# A nanobody against a DUF2493 protein, mutation by mutation

A methionine on a helix is the landmark of this site on a DUF2493 domain-containing protein from Eubacteriales. Several nanobody side chains gather around it, while others reach neighboring strand residues. All structures and binding effects described here come from computation, not experiment.

Target sequence, possibly one domain of the protein: MQKKRREKAVKLAIVGSRTMGEEFYELLEKNVPNGVTTILSGGAKGADSLARRVAQERKIPLEEILPNYKIFGKMAPIVRNREIVQKADLVLCLWDGASPGTRNVIALCMELNKPFQLLEPEL

Starting nanobody: QVQLQESGGGLVQPGGSLRLSCAASGSISSFNMMGWYRQAPGKQRELVAAIIGRSFLSYADSVKGRFTISRDNAKNTVYLQMNSLKPEDTAVYYCTAQRRGEVETYWGQGTQVTVSS

Numbering runs sequentially along each chain, not by an antibody scheme. The binder's M33, Y37, L47, A50 and I52 surround that methionine, target M110. Its CDR3 loop meets the target's strand at F116 and Q117. Each variant is compared with the parent sequence, meaning the best design so far.

## 1. F56->R/G101->I

F56->R/G101->I is predicted to be severely damaging. In the parent, F56 of CDR2 rests against target R103, and the backbone of G101 in CDR3 hydrogen bonds to target Q117. The variant has no reliable docking. Losing the aromatic ring or crowding the glycine position could each be responsible.

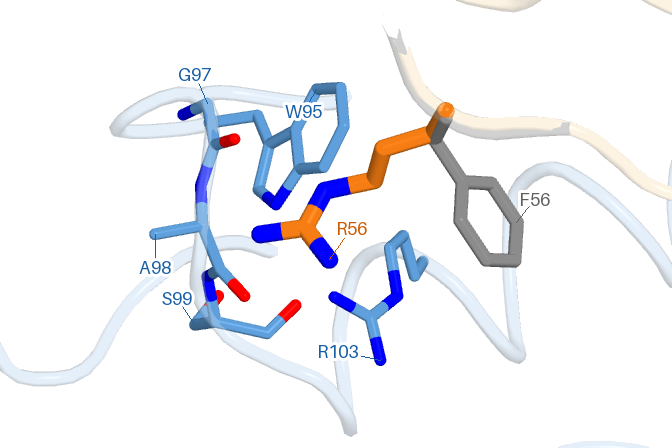
F56->R laid onto the parent's pose near target W95 and R103, with the old side chain gray, the new one orange and target residues blue. Only one of the repeated predictions is pictured each time, with dashes for its possible hydrogen bonds; some don't hold up in repeat predictions, and the text doesn't count them.

## 2. F56->D/Q98->V/E102->L

With F56->D/Q98->V/E102->L, predicted binding is much weaker. Aspartate might seem a natural partner for target R103, but it gives up the ring, and valine cannot make Q98's hydrogen bond to the target's F116 backbone. Binder E102 only grazes the target. With no trustworthy pose, the causes cannot be separated.

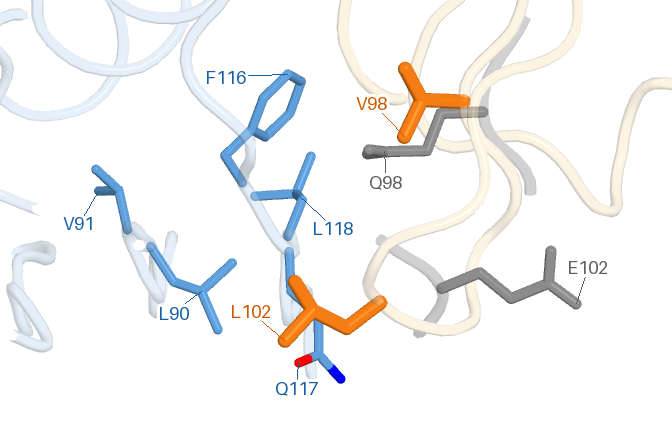
Q98->V and E102->L laid onto the parent's pose beside target F116, Q117 and L118.

## 3. Q98->Y/G101->W/V103->M

Q98->Y/G101->W/V103->M is expected to give a far weaker binder. All three mutations enlarge CDR3 where it meets target L90, F116 and Q117. No convincing complex forms in the model, perhaps because the loop cannot accommodate so much bulk.

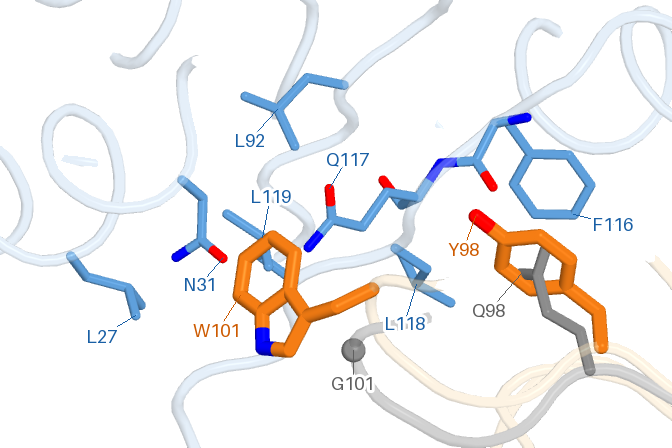
Q98->Y and G101->W laid onto the parent's pose near target F116, Q117 and L119.

## 4. I52->V/V103->L

I52->V/V103->L is predicted to be tolerated, with no clear gain. In CDR2, the shorter V52 keeps target I106 and M110 but lets go of A107. In CDR3, L103 keeps target L90 and trades Q117 for F116. Both swaps preserve hydrophobic character, which may explain the even result. The parent sequence stays.

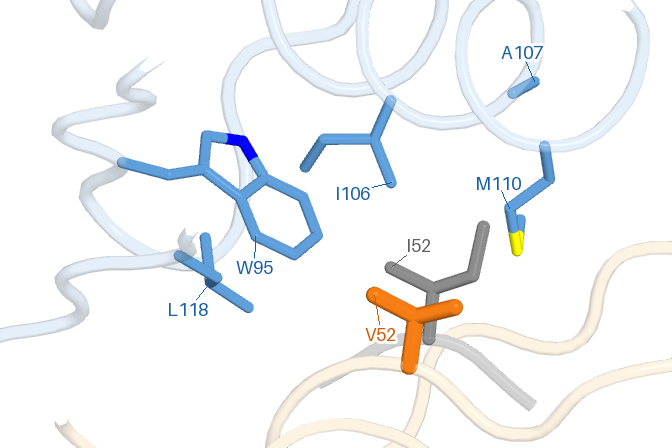
I52->V beside target I106, A107 and M110.

## 5. I52->V/F56->W

I52->V/F56->W is predicted to be advantageous. Where F56 reaches only target R103, the larger indole also covers W95, I106, A107 and M110. V52 retains just M110, and binder R54 gains a salt bridge to target E122. Since I52->V also appears in the neutral variant 4, tryptophan is the likelier contributor, though it is not tested alone. Both mutations enter the parent sequence.

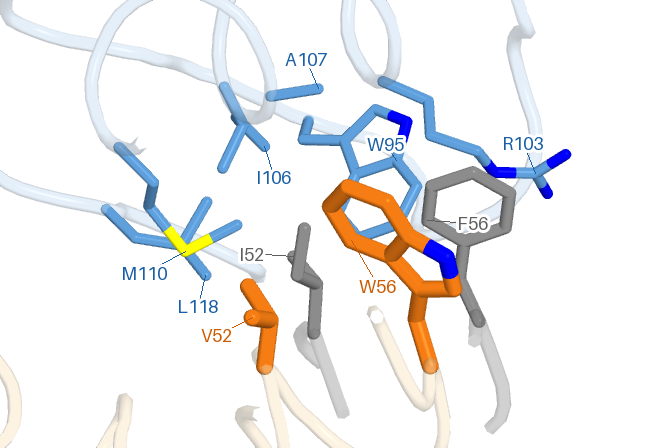
F56->W and I52->V among target W95, R103, I106, A107 and M110.

## 6. S58->N/E102->T

Predicted binding is stronger with S58->N/E102->T. In CDR2, S58 only skims target M110, whereas N58 settles against A107. Position 102 stays peripheral and sheds a negative charge. Binder M33 and A50 regain contact with M110, but W56 loses it and R54 loses a salt bridge to target E120. These mixed changes do not clearly explain the gain. Both mutations are carried forward.

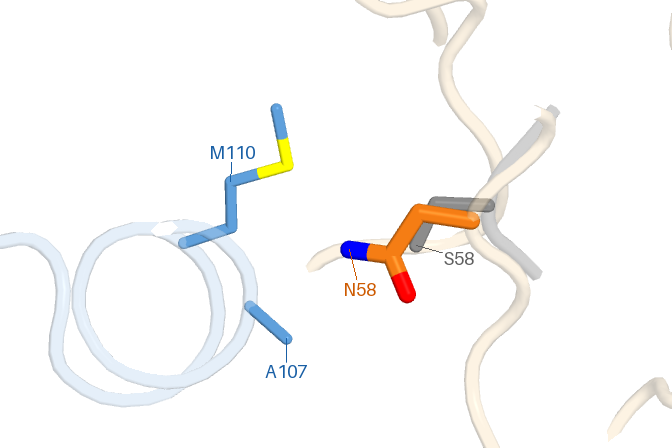
S58->N beside target A107 and M110.

## 7. N32->V/G53->H/Q98->I

N32->V/G53->H/Q98->I is expected to make a stronger binder. In CDR2, G53 hardly reaches the target, but H53 lies against W95, G97 and E120 and hydrogen bonds to E120 and E122. An imidazole suits this mixed surface, offering both a flat face and polar nitrogens.

V32 in CDR1 gives up a hydrogen bond to the target's L118 backbone while touching L118 and E120. I98 likewise exchanges a backbone hydrogen bond for nonpolar contact with target F116. The credit cannot be divided, and all three mutations join the parent sequence.

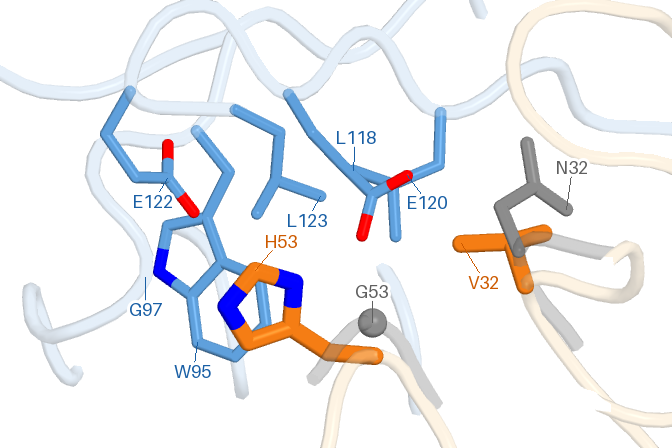
G53->H and N32->V near target W95, G97, L118, E120 and E122.

## 8. I28->L/H53->G/I98->Q

For I28->L/H53->G/I98->Q, predicted binding is far weaker. Position 28 in CDR1 has no lasting contact either way. Glycine removes H53's hydrogen bonds to target E120 and E122, and Q98 moves from target F116 to Q117 and L118. The binder shifts, pulling V52 off target M110, which suggests that the reverted side chains help hold its orientation.

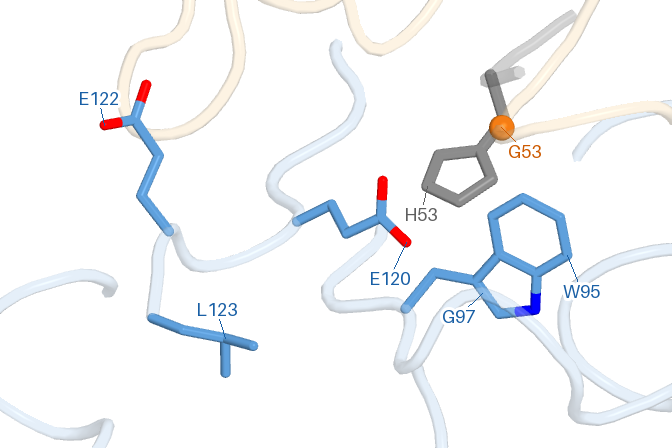
H53->G near target W95, G97, E120 and E122.

## 9. V52->L/N58->Y/I98->L

V52->L/N58->Y/I98->L is predicted to be highly damaging. Yet L52 adds target I106, L98 keeps F116, and Y58 extends from M110 to A107 and E111, hydrogen bonding to the latter. Binder W56 does lose I106, so the larger neighbors may crowd it, but the contacts do not account for so large a drop.

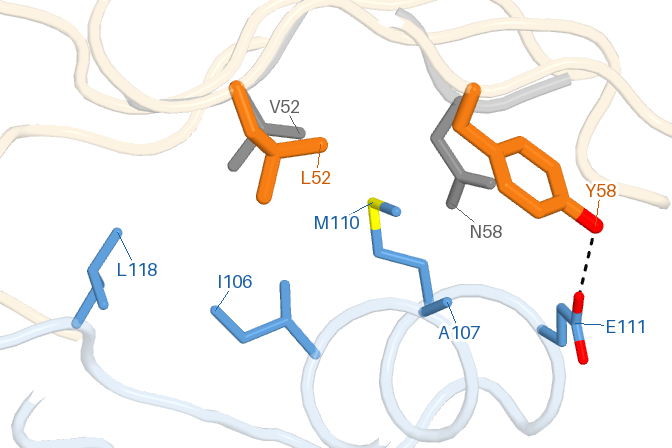
N58->Y and V52->L beside target I106, A107, M110 and E111.

## 10. A50->G/R54->Y/R100->Q

A much weaker binder is expected from A50->G/R54->Y/R100->Q. Binder A50 and R54 only brush the target in the parent, whereas R100 in CDR3 forms a salt bridge with target E120. The variant cannot be placed reliably. Removing two positive charges near the target's glutamates is one plausible cause.

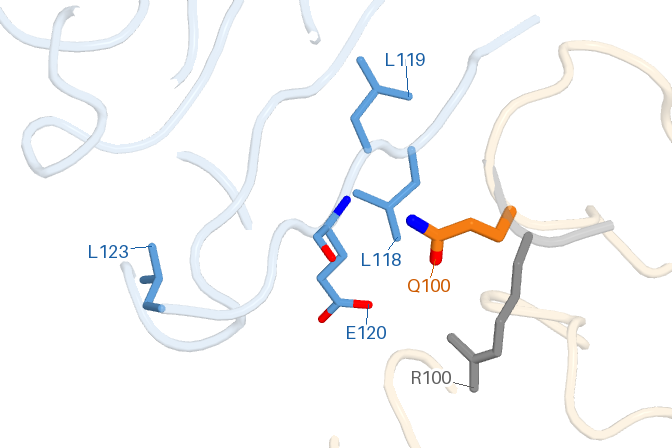
R100->Q near target L118, L119 and E120.

## 11. V32->N/H53->G/S55->D

V32->N/H53->G/S55->D makes predicted binding much weaker. N32 still meets target L118 and E120, and position 55 stays clear of the target. G53 forfeits the histidine's hydrogen bonds, and the binder moves, separating V52 from target M110 and I98 from F116. The resemblance to variant 8 points toward the shared loss of H53.

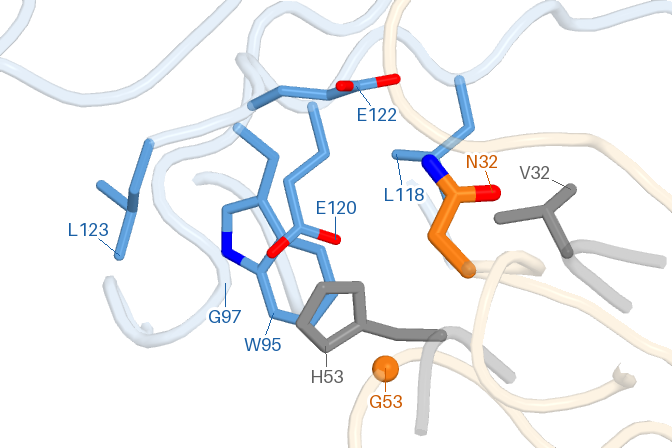
H53->G and V32->N near target W95, L118, E120 and E122.

## 12. N58->L/T102->A

N58->L/T102->A leaves predicted binding about the same. L58 keeps target M110 and adds A107, while A102, like the threonine, makes only glancing contact with the strand. Neither position appears to need its polar group. The parent sequence is retained.

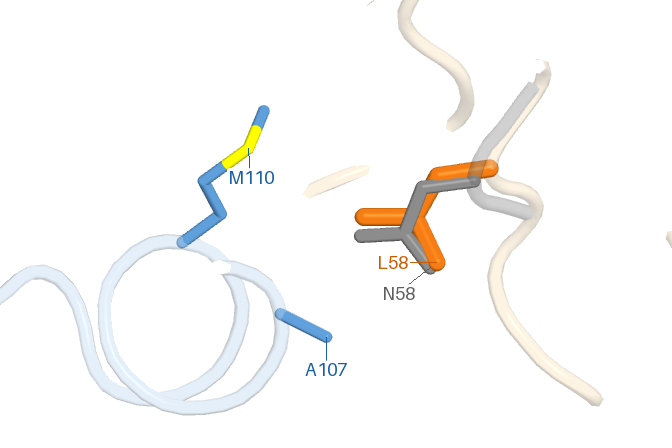
N58->L beside target A107 and M110.

## 13. N58->D/I98->T/T102->V

N58->D/I98->T/T102->V is predicted to be very damaging. It puts a charge where the parent meets target M110 and a hydroxyl where it meets F116. Either could be costly against a nonpolar surface, but no dependable pose emerges to check this or to clear V102.

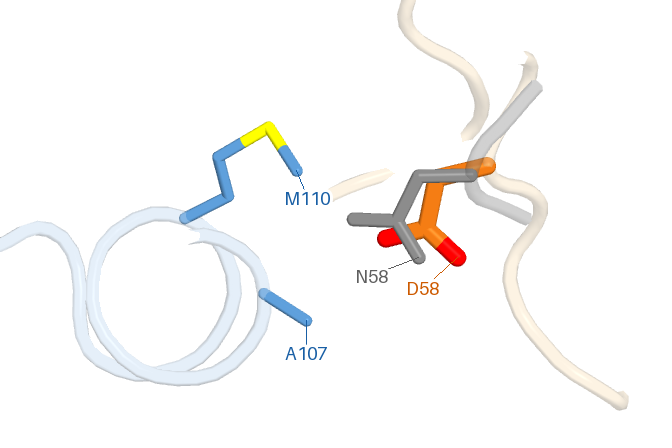
N58->D beside target A107 and M110.

## 14. H53->S/G101->S

With H53->S/G101->S, the nanobody is expected to be a far weaker binder. S53 keeps target W95 and a hydrogen bond to E120 but loses G97 and E122. S101 no longer makes the backbone hydrogen bond to target Q117. Serine may be too short for one position and too restrictive for the other.

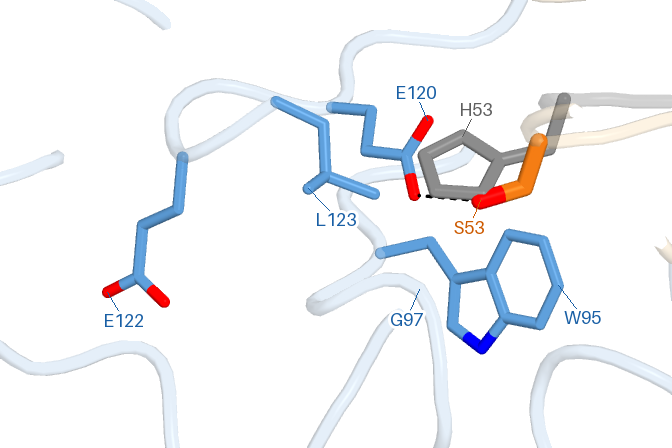
H53->S near target W95, G97, E120 and E122.

## 15. R100->Q/T102->V

Predicted binding is sharply weaker for R100->Q/T102->V. Q100 still reaches target E120, but a neutral hydrogen bond to its backbone replaces the salt bridge. The bond to target Q117 passes from the backbone of G101 to that of V102. Lost charge pairing and a rearranged CDR3 are both reasonable explanations.

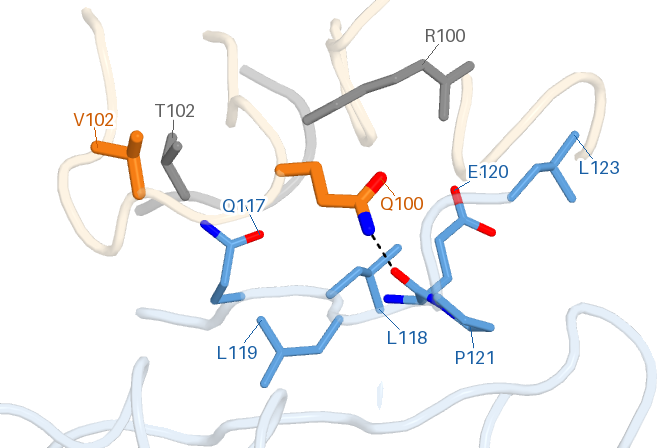
R100->Q and T102->V near target Q117, L118 and E120.

## 16. H53->N/N58->S

H53->N/N58->S is predicted to be strongly damaging. S58 preserves contact with target M110. N53 touches target W95 and hydrogen bonds to the G97 backbone, but engages neither glutamate. The binder shifts much as in variant 11, suggesting that a polar side chain alone cannot stand in for histidine.

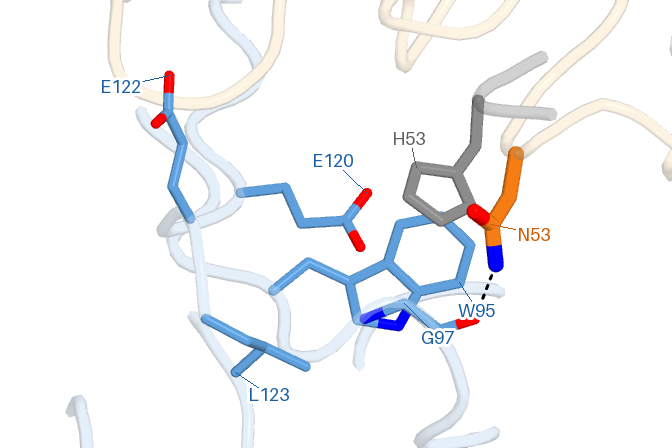
H53->N near target W95, G97, E120 and E122.

## 17. V52->A/W56->K/G101->N

V52->A/W56->K/G101->N is expected to yield a much weaker binder. Alanine offers target M110 less surface, lysine replaces the indole spanning target R103, I106, A107 and M110, and asparagine alters the glycine that bonds to target Q117. The model finds no credible arrangement, so each remains a suspect.

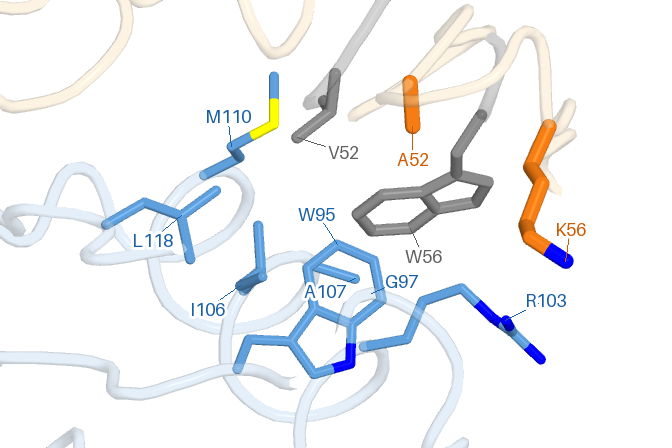
W56->K and V52->A near target R103, I106, A107 and M110.

## 18. V32->G/R54->P

Under V32->G/R54->P, predicted binding is far weaker. G32 largely loses the valine's contact with target L118 and E120. P54 meets target G97, but the binder shifts, and neighboring H53 comes away from W95 and G97. Proline may distort CDR2, although the missing valine could matter as much.

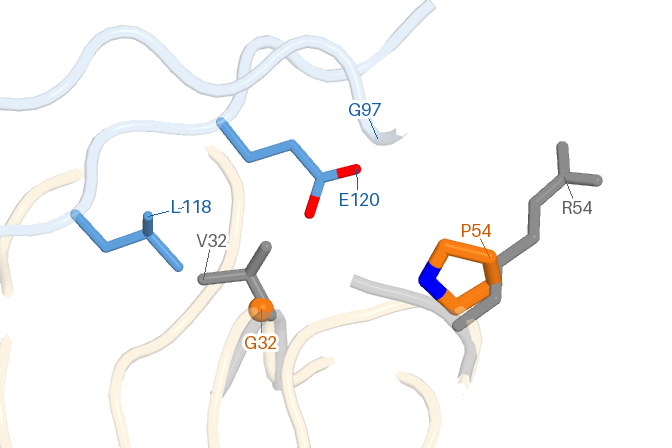
V32->G and R54->P near target G97, L118 and E120, with the old binder laid onto the new pose.

## What the target wants

The best design is variant 7, carrying N32->V/I52->V/G53->H/F56->W/S58->N/Q98->I/E102->T. Its interface is modelled with confidence, and its predicted binding is far stronger than that of the starting nanobody.

Final sequence: QVQLQESGGGLVQPGGSLRLSCAASGSISSFVMMGWYRQAPGKQRELVAAIVHRSWLNYADSVKGRFTISRDNAKNTVYLQMNSLKPEDTAVYYCTAIRRGTVETYWGQGTQVTVSS

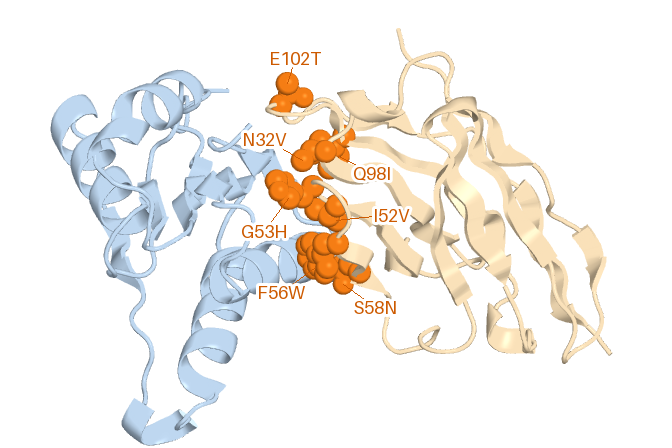
The final complex, with the target pale blue, the binder pale orange and side chains that differ from the start as orange spheres.

Along the target's helix, the predictions favor a large aromatic at binder position 56 and a moderate hydrophobe at 52. Binder L47 and an uncharged, medium-sized residue at 58 help enclose target M110. Framework Y37 hydrogen bonds to the M110 backbone, and the backbone of framework R45 bonds to target N113.

Near target W95, E120 and E122, the predictions favor histidine at binder position 53 and arginine at 100. Along the strand, they favor branched hydrophobes at binder 32 and 98, against target L118 and F116 respectively, and glycine at 101 for its backbone bond to Q117.

The changes to avoid are charges at binder 56 or 58, added bulk at 101, proline at 54, and removal of H53 or R100. Each appears only in variants with much weaker predicted binding, though always alongside other mutations.